The site considered here on polyketide cyclase/dehydrase poses a problem of shape and water exclusion. It is built largely from leucine, alanine and other nonpolar residues, spread over a helical stretch and the neighbouring strands and loops. A binder has to cover this uneven surface without crowding it, and without burying polar groups that have no partner.

The target sequence is: MPTVSRTFIVSAARTSVVDYLKDFGNAEEWEPGTRACHRLDDGPIDVGSRWHNTSKLLGISTELVYELTQLDLDRLQFVGHNDTATSTDTLTFRDSPDGTEITYTADIVFHGAAKLADLPARLLFEKVGSEIVTNLTNILR

The starting binder, a nanobody (VHH), is: DVQLVESGGGLVQPGGSLRLSCAASESISSIALLAWYRQGPGEQRELVAVISFADITNYADSVKGRFTISRDNAKNMVYLLMSNLRPEDTAVYYCNRLFGKPWGQGTQVTVSS

In silico complex, binder last:
């Protein structure tokens, strides 16, 4: 079961960071594989909001439905899944003198025979985690 | 899209060996995860071996210890070395990006006495 974790500082204030990241549609901007991420419901973003995510990452094309499962000033959690995998993405936030400290943690569980991908995919997810740090640091100034 | 063409299948007796080849139309060095799948008669396609860009591998329990996946980025080739073959290994074998589409024609492996 691959787990990726990164702790980093962005310049933006914490409320701005949370407002940007709670809209998972913005993953088109910061998640390197996301080609499209469209909201499936209406109204204000809240726990239970869902997005259809289409990703293509290093030769892998996949579609997941993500749901916002936690929404606080210091924590966001999204759970995405399809027949192949479940991804639990947790972001926590702390105020910092230089902006906001973000801890991004992704736990990826492959289902059934797809568990064969656990070890081979580990380095891929480490690379994705590093790219996310770069992208969010550039966006959230 | 990269085209992947499988070859090297054939008829072999139980206990025999075969090496399957998969030729890519473009460079595979940028493809992070490559895999071999197989589909037996009346069965669904199953994943049998995976290899990463860093040559980290994993195998289905049914083939572990008997099959070896490898990649040669310079030749744009993926291989599956199959040894100690059993009748249960009879299937059409496919090479693809992990979870990729579309599928090639595959290569038939038949293990029969």
């Amino acid at each position: 079961m691959p787990t990726v974790s990164r702790t980093f500082i962005v310049s933006a204030a914490r409320t701005s960071v949370v407002d940007y990241l709670k809209d998972f549609g913005n993953a088109e901007e910061w998640e390197p594989g996301t080609r499209a991420c469209h909201r499936l419901d209406d109204g204000p973003i809240d726990v239970g909001s869902r997005w259809h995510n289409t990703s293509k990452l290093l030769g892998i094309s996949t579609e997941l439905v993500y749901e916002l499962t936690q929404l606080d000033l210091d924590r966001l959690q999204f759970v995405g899944h399809n027949d192949t995998a479940t991804s639990t993405d947790t972001l926590t936030f702390r105020d910092s003198p230089d902006g906001t400290e973000i801890t991004y943690t992704a736990d990826i569980v492959f289902h059934g025979a797809a568990k064969l991908a656990d070890l081979p995919a580990r380095l891929l997810f480490e690379k994705v985690g590093s790219e996310i740090v770069t992208n969010l640091t550039n966006i959230l100034r | 899209d990269v085209q992947l063409v499988e070859s090297g299948g054939g008829l072999v007796q139980p206990g025999g060996s075969l090496r399957l080849s998969c030729a890519a139309s473009e460079s595979i060095s940028s493809i992070a995860l490559l895999a071999w799948y197989r589909q037996g008669p009346g069965e669904q396609r199953e994943l049998v071996a995976v290899i990463s860009f860093a040559d980290i591998t994993n195998y289905a329990d049914s083939v572990k210890g008997r099959f070896t996946i490898s990649r040669d980025n310079a030749k744009n080739m993926v291989y599956l070395l199959m040894s100690n073959l059993r009748p249960e290994d009879t299937a059409v074998y496919y090479c693809n990006r992990l979870f990729g589409k579309p599928w090639g024609q595959g290569t038939q492996v038949t293990v029969s006495s």

Residues are numbered sequentially along each chain, with no antibody numbering scheme. All structures and binding effects described here are computed, and none has been measured.

In the starting model, the binder's CDR2 residues Val50, Ser52, Phe53, Ile56 and Asn58, with framework Leu47, cover the target's helical surface from Leu116 to Leu124. In CDR1, Ala32 makes a backbone-to-backbone hydrogen bond with target Leu58, and Leu33 lies between target Ile60, Pro120 and Ala121. Phe99 of CDR3 meets target Thr84 and Ala114. This design is the first running best, and each variant is made from the running best and compared with it.

## Threonine at position 52

After the CDR2 edit Ser52 to Thr, predicted binding deteriorates. The serine rests against target Pro120, whereas the threonine variant cannot be placed on the target with confidence. Threonine keeps the hydroxyl but adds a methyl branch close to the backbone, which may be awkward beside the rigid proline ring. Without a reliable structure, this remains conjecture.

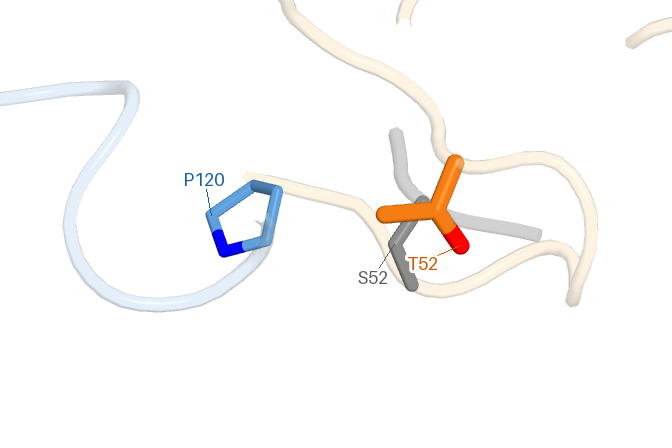
Ser52 to Thr beside target Pro120, with the old side chain in gray, the new one in orange and target residues in blue. Throughout, dashed lines are the polar contacts of just the one model drawn; the text follows the consensus of the predictions, so the two can differ.

## Asparagine at position 52

With Ser52 to Asn in the binder, predicted affinity is diminished relative to the running best. A longer amide replaces the hydroxyl next to target Pro120, and again no dependable binding geometry emerges. There are therefore no new contacts from which to explain the decline.

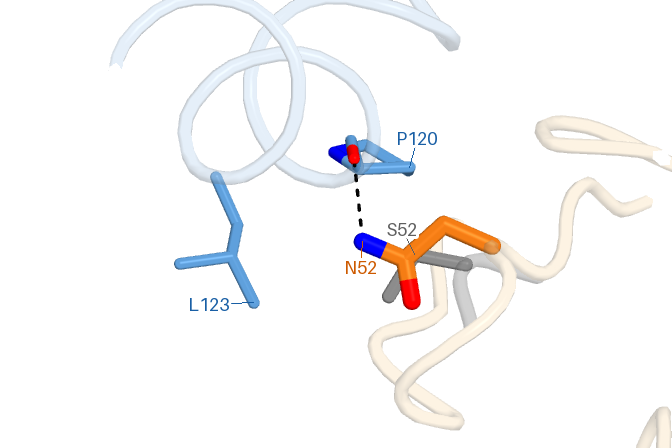
Ser52 to Asn, with target Pro120 and Leu123.

## Positions 33 and 57

For the variant combining Leu33 to Phe in CDR1 and Thr57 to Asp in CDR2, the computed affinity declines. Leu33 originally fits among target Ile60, Pro120 and Ala121, while Thr57 only grazes target Pro120. The variant has no well-defined bound arrangement. A rigid ring might crowd the leucine's space, or a carboxylate might be poorly solvated near the nonpolar helix, but the two effects cannot be separated.

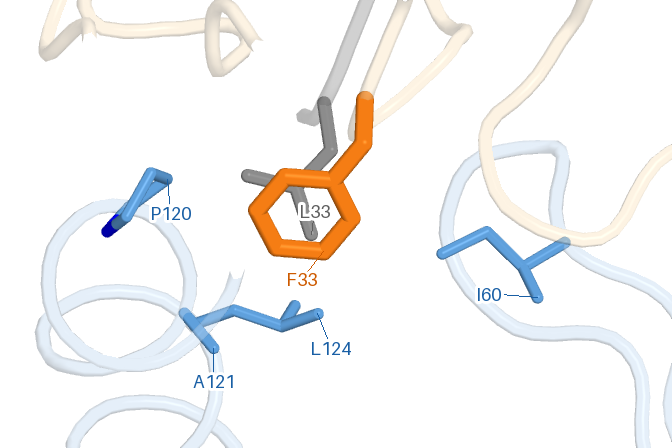
Leu33 to Phe among target Ile60, Pro120, Ala121 and Leu124.

## Proline at position 52

With the binder edit Ser52 to Pro, modelled binding comes out weaker than for the running best. The variant's position on the target is uncertain, so the serine's contact with target Pro120 has no reliable counterpart. Proline removes both the hydroxyl and the backbone NH and restricts the chain's geometry, any of which could disturb CDR2.

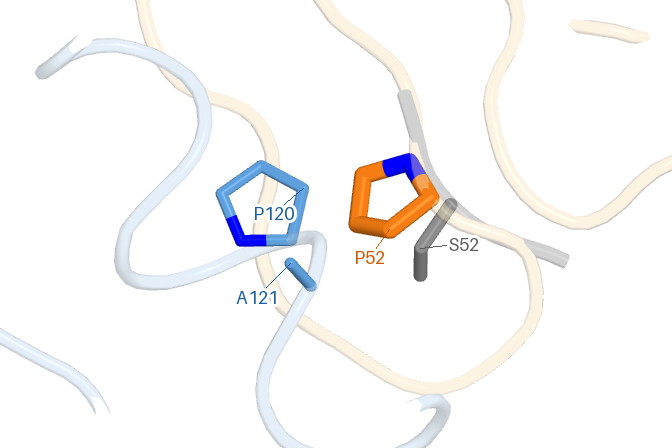
Ser52 to Pro near target Pro120 and Ala121, with the variant laid onto the earlier design's pose.

## Positions 57 and 99

Together, Thr57 to Phe in CDR2 and Phe99 to Tyr in CDR3 are predicted to weaken binding. Thr57 is marginal to the interface, whereas Phe99 sits against target Thr84 and Ala114. No trustworthy complex is obtained for the variant. The tyrosine hydroxyl could be costly to bury without a partner, although the added bulk at position 57 may equally be responsible.

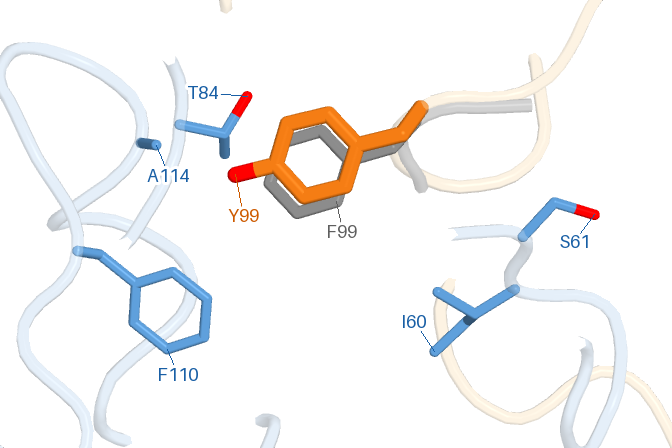
Phe99 to Tyr, with target Ile60, Ser61, Thr84, Phe110 and Ala114.

## Positions 98 and 99

The calculations indicate that Leu98 to Val with Phe99 to Asn, both in CDR3, disfavors complex formation. Leu98 only brushes target Gly59 and Ala117, while Phe99 supplies a broad nonpolar face to target Thr84 and Ala114. This variant also lacks a credible binding geometry. Trading the ring for a small polar amide is a plausible cause, but the shortening of residue 98 may contribute.

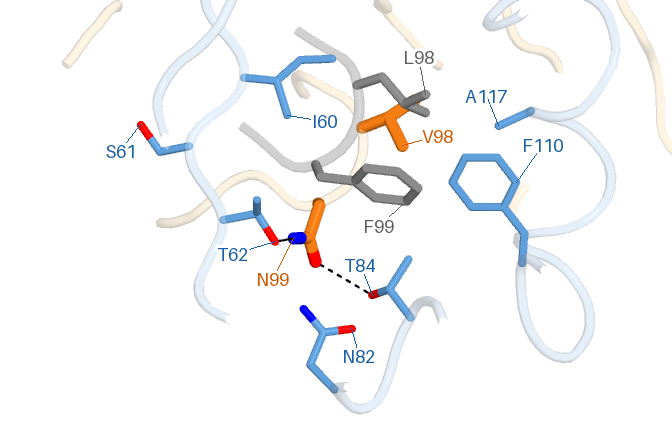
Phe99 to Asn and Leu98 to Val, with nearby target residues including Ile60, Thr84, Phe110 and Ala117.

## Positions 59 and 97

After Tyr59 to His in CDR2 and Arg97 to Lys in CDR3, predicted binding improves. Binder residue 59 makes only glancing contact with target Leu116 in either form. Arg97 lies close to the like charge of target Lys56, whereas Lys97 settles against target Gly59 and hydrogen-bonds to its backbone. Since lysine is also positive, any benefit at this position probably comes from where the charge is placed. Neither edit is tested alone, and both are carried forward in the new running best.

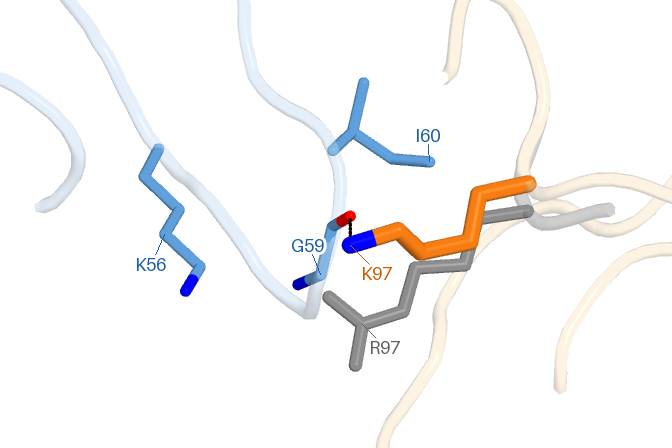
Arg97 to Lys, with target Lys56, Gly59 and Ile60.

## Aspartate at position 52

With Ser52 to Asp in the binder, the predicted affinity of the running best is retained. Aspartate lies against target Pro120 much as serine does. Because it is close to asparagine in size, bulk alone cannot account for the earlier declines at this position. Those variants were made from the starting design, so the changed background may matter, but the contacts do not settle the question. Ser52 is kept.

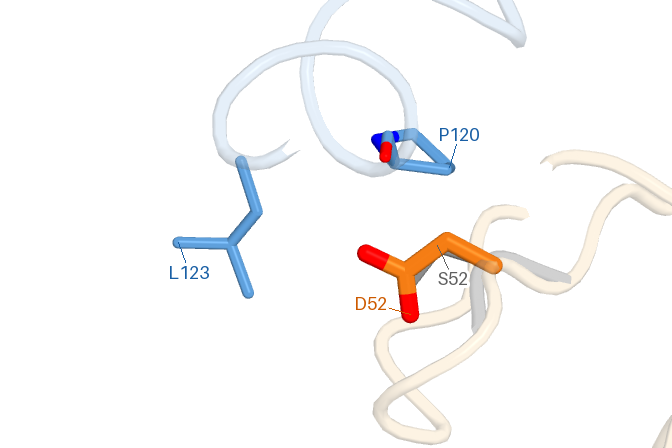
Ser52 to Asp, with target Pro120 and Leu123.

## Histidine at position 57

For the CDR2 variant Thr57 to His, the computed affinity holds steady. Both side chains merely skim target Pro120, so the imidazole adds little to the interface. Elsewhere, binder Lys97 loses its hydrogen bond to target Gly59 with no evident net cost, which cautions against attributing the earlier gain to that bond alone. The edit is not adopted.

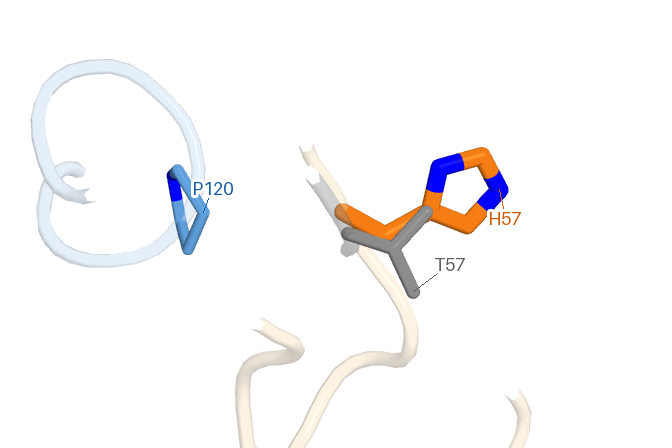
Thr57 to His beside target Pro120.

## Glutamine at position 100

With Gly100 to Gln in CDR3, modelled binding comes out much stronger than for the running best. Glycine has no side chain and makes no lasting contact with the target. Glutamine lies along target Ile60 and Ser61 and forms a hydrogen bond with the Ser61 backbone.

An exposed strand suits this chemistry, since glutamine offers methylene groups for nonpolar contact as well as polar atoms for the backbone. The added contacts appear to outweigh the accompanying loss of contact between binder Leu33 and target Ile60. This variant becomes the running best.

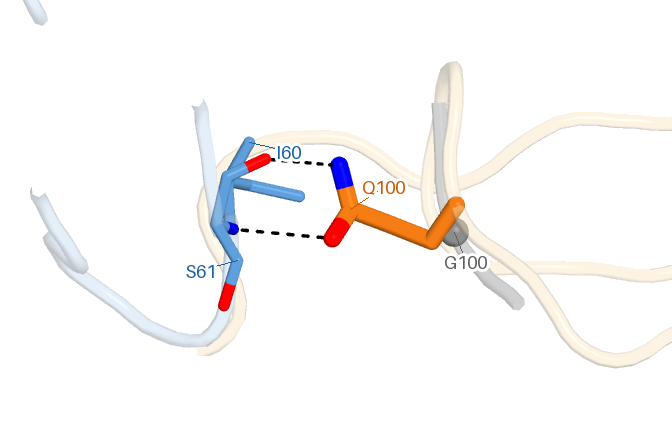
Gly100 to Gln beside target Ile60 and Ser61.

## Serine at position 58

The CDR2 edit Asn58 to Ser is predicted to strengthen binding. Both residues hydrogen-bond to the backbone of target Leu116 and touch Leu116 and Pro120, so the contacts do not explain the gain. One possibility is that serine makes the same bond while burying less polar material against a hydrophobic surface. Ser58 is carried forward.

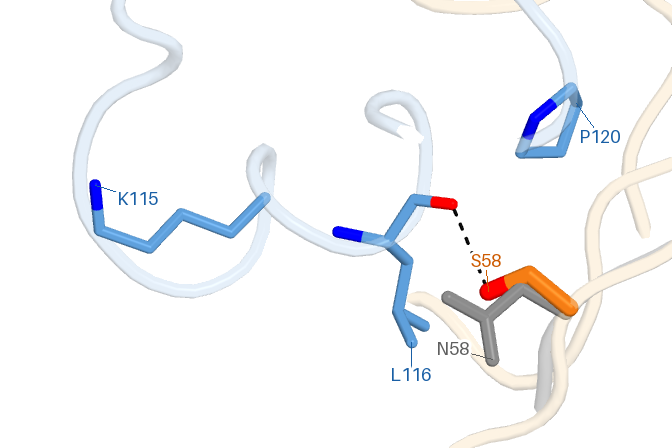
Asn58 to Ser, with target Lys115, Leu116 and Pro120.

## Positions 31 and 33

The calculations indicate that Ile31 to Phe with Leu33 to Phe, both in CDR1, strongly disfavors complex formation. Ile31 has only slight contact with target Leu58, and its replacement lies against target Gly59. Phe33 keeps the leucine's contacts with target Pro120 and Ala121 and extends to Ile60 and Leu124. Meanwhile, binder Phe53 gains contact with target Leu58, and binder Ala32 loses contact with target Leu124.

Wider contact thus need not mean a better fit, and the rings may be displacing CDR1 from its preferred position. Both variants containing Phe33 fare worse, though each carries a second edit that could be responsible. Neither edit is kept.

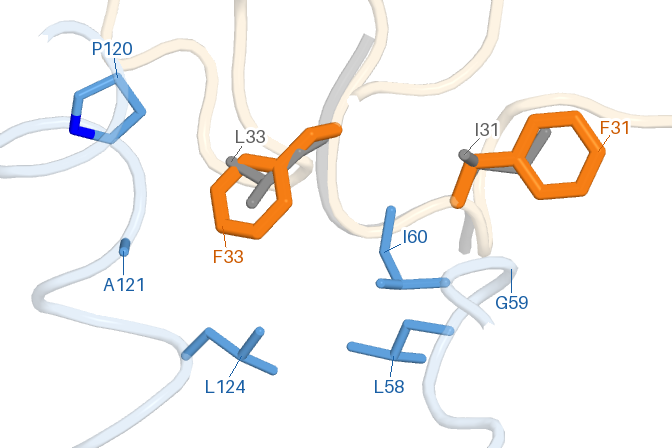
Leu33 to Phe and Ile31 to Phe, with target Leu58, Gly59, Ile60, Pro120, Ala121 and Leu124.

## Tyrosine at position 98

After Leu98 to Tyr in CDR3, predicted binding deteriorates sharply. In the running best, the leucine lightly touches target Ile60 and Ala117. Tyrosine presses against target Ala114 and Ala117 and hydrogen-bonds to the Ala114 backbone, but the adjacent binder Phe99 loses the contacts it has by now made with target Phe110 and Ala117. The tyrosine seems to compete with its neighbour for the same surface, at a cost that the hydrogen bond does not repay. Leu98 stays.

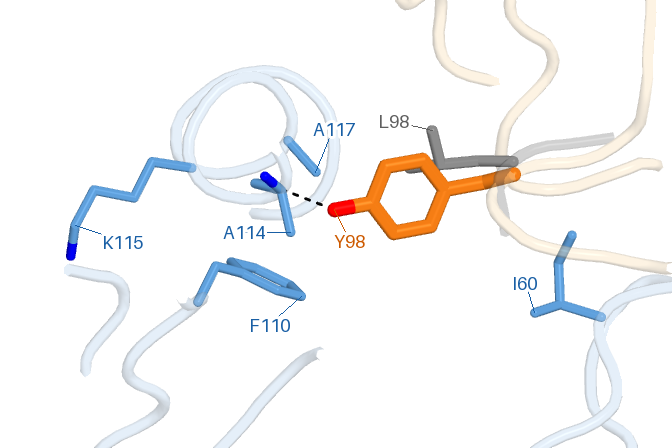
Leu98 to Tyr, with target Ile60, Phe110, Ala114, Lys115 and Ala117.

## Glycine at position 30

With Ser30 to Gly in CDR1, predicted affinity stays at the level of the running best. Serine and glycine both sit at the fringe of target Leu58, which suggests that the hydroxyl contributes little. The running best is unchanged.

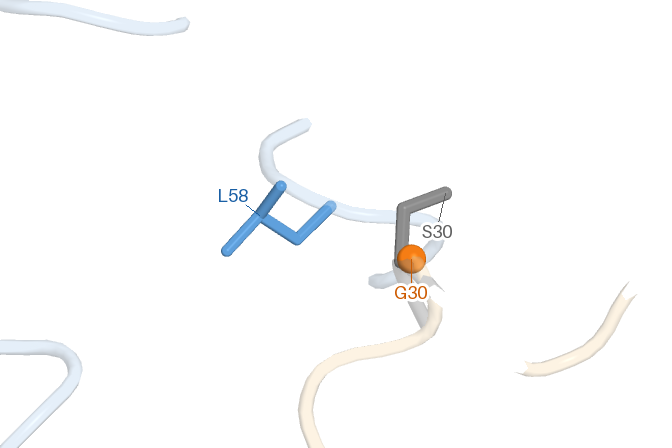
Ser30 to Gly near target Leu58.

## Positions 30 and 50

For the variant combining Ser30 to Trp in CDR1 and Val50 to Ile in CDR2, the computed affinity improves. Where serine hardly reaches target Leu58, the indole covers Leu58 and Gly59. Isoleucine preserves the valine's contacts with target Leu116 and Pro120 and, being one carbon larger, also reaches Ala117. Binder Phe53 gains contact with target Leu58 as well. Both edits plausibly bury more nonpolar surface, though their shares are unknown, and both are carried forward.

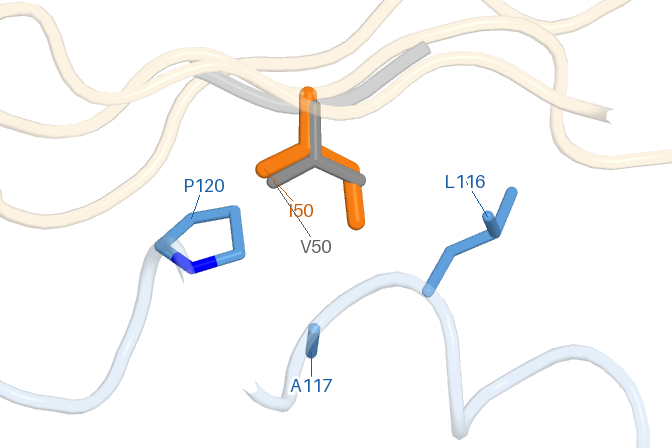
Val50 to Ile, with target Leu116, Ala117 and Pro120.

## The resulting design and the demands of the site

This last variant is the best overall, and its sequence is: DVQLVESGGGLVQPGGSLRLSCAASESISWIALLAWYRQGPGEQRELVAIISFADITSHADSVKGRFTISRDNAKNMVYLLMSNLRPEDTAVYYCNKLFQKPWGQGTQVTVSS

It differs from the start by Ser30 to Trp, Val50 to Ile, Asn58 to Ser, Tyr59 to His, Arg97 to Lys and Gly100 to Gln. Its interface is modelled with confidence, and it is predicted to bind far better than the starting design.

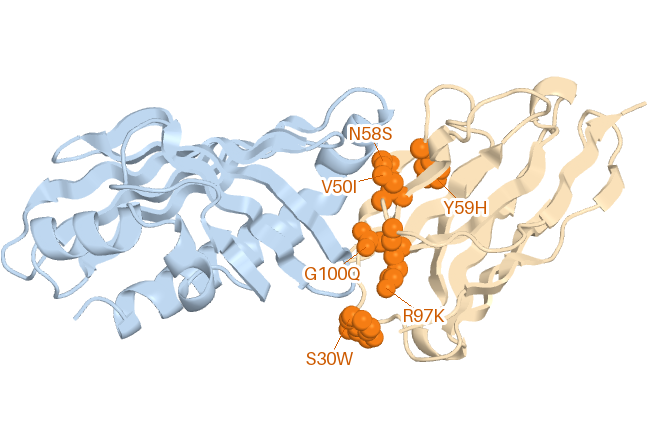
The whole final complex, with the target in pale blue, the binder in pale orange and the side chains that differ from the start as orange spheres.

The predictions favor a nonpolar cover for the target's helical surface from Leu116 to Leu124, supplied by binder Leu33, Leu47, Ile50, Phe53 and Ile56. Binder Phe99 extends this cover to target Thr84, Phe110, Ala114 and Ala117, and Trp30 provides a large aromatic face for the target's Leu58 loop. The favored hydrogen bonds all involve the target's backbone: binder Ala32 with Leu58, Ser58 with Leu116, Lys97 with Gly59 and Gln100 with Ser61. Among the single edits, glutamine at binder position 100 brings the largest predicted gain, followed by the compact serine at position 58.

The predictions argue against threonine, asparagine or proline at binder position 52, at least in the starting background, while serine and aspartate serve comparably in a later one. They argue strongly against tyrosine at binder position 98. On the weaker evidence of paired edits, they also discourage phenylalanine at binder positions 31 and 33 and polar replacements for Phe99. Overall, they favor side chains that reach uncovered target surface while leaving their neighbours' main contacts in place.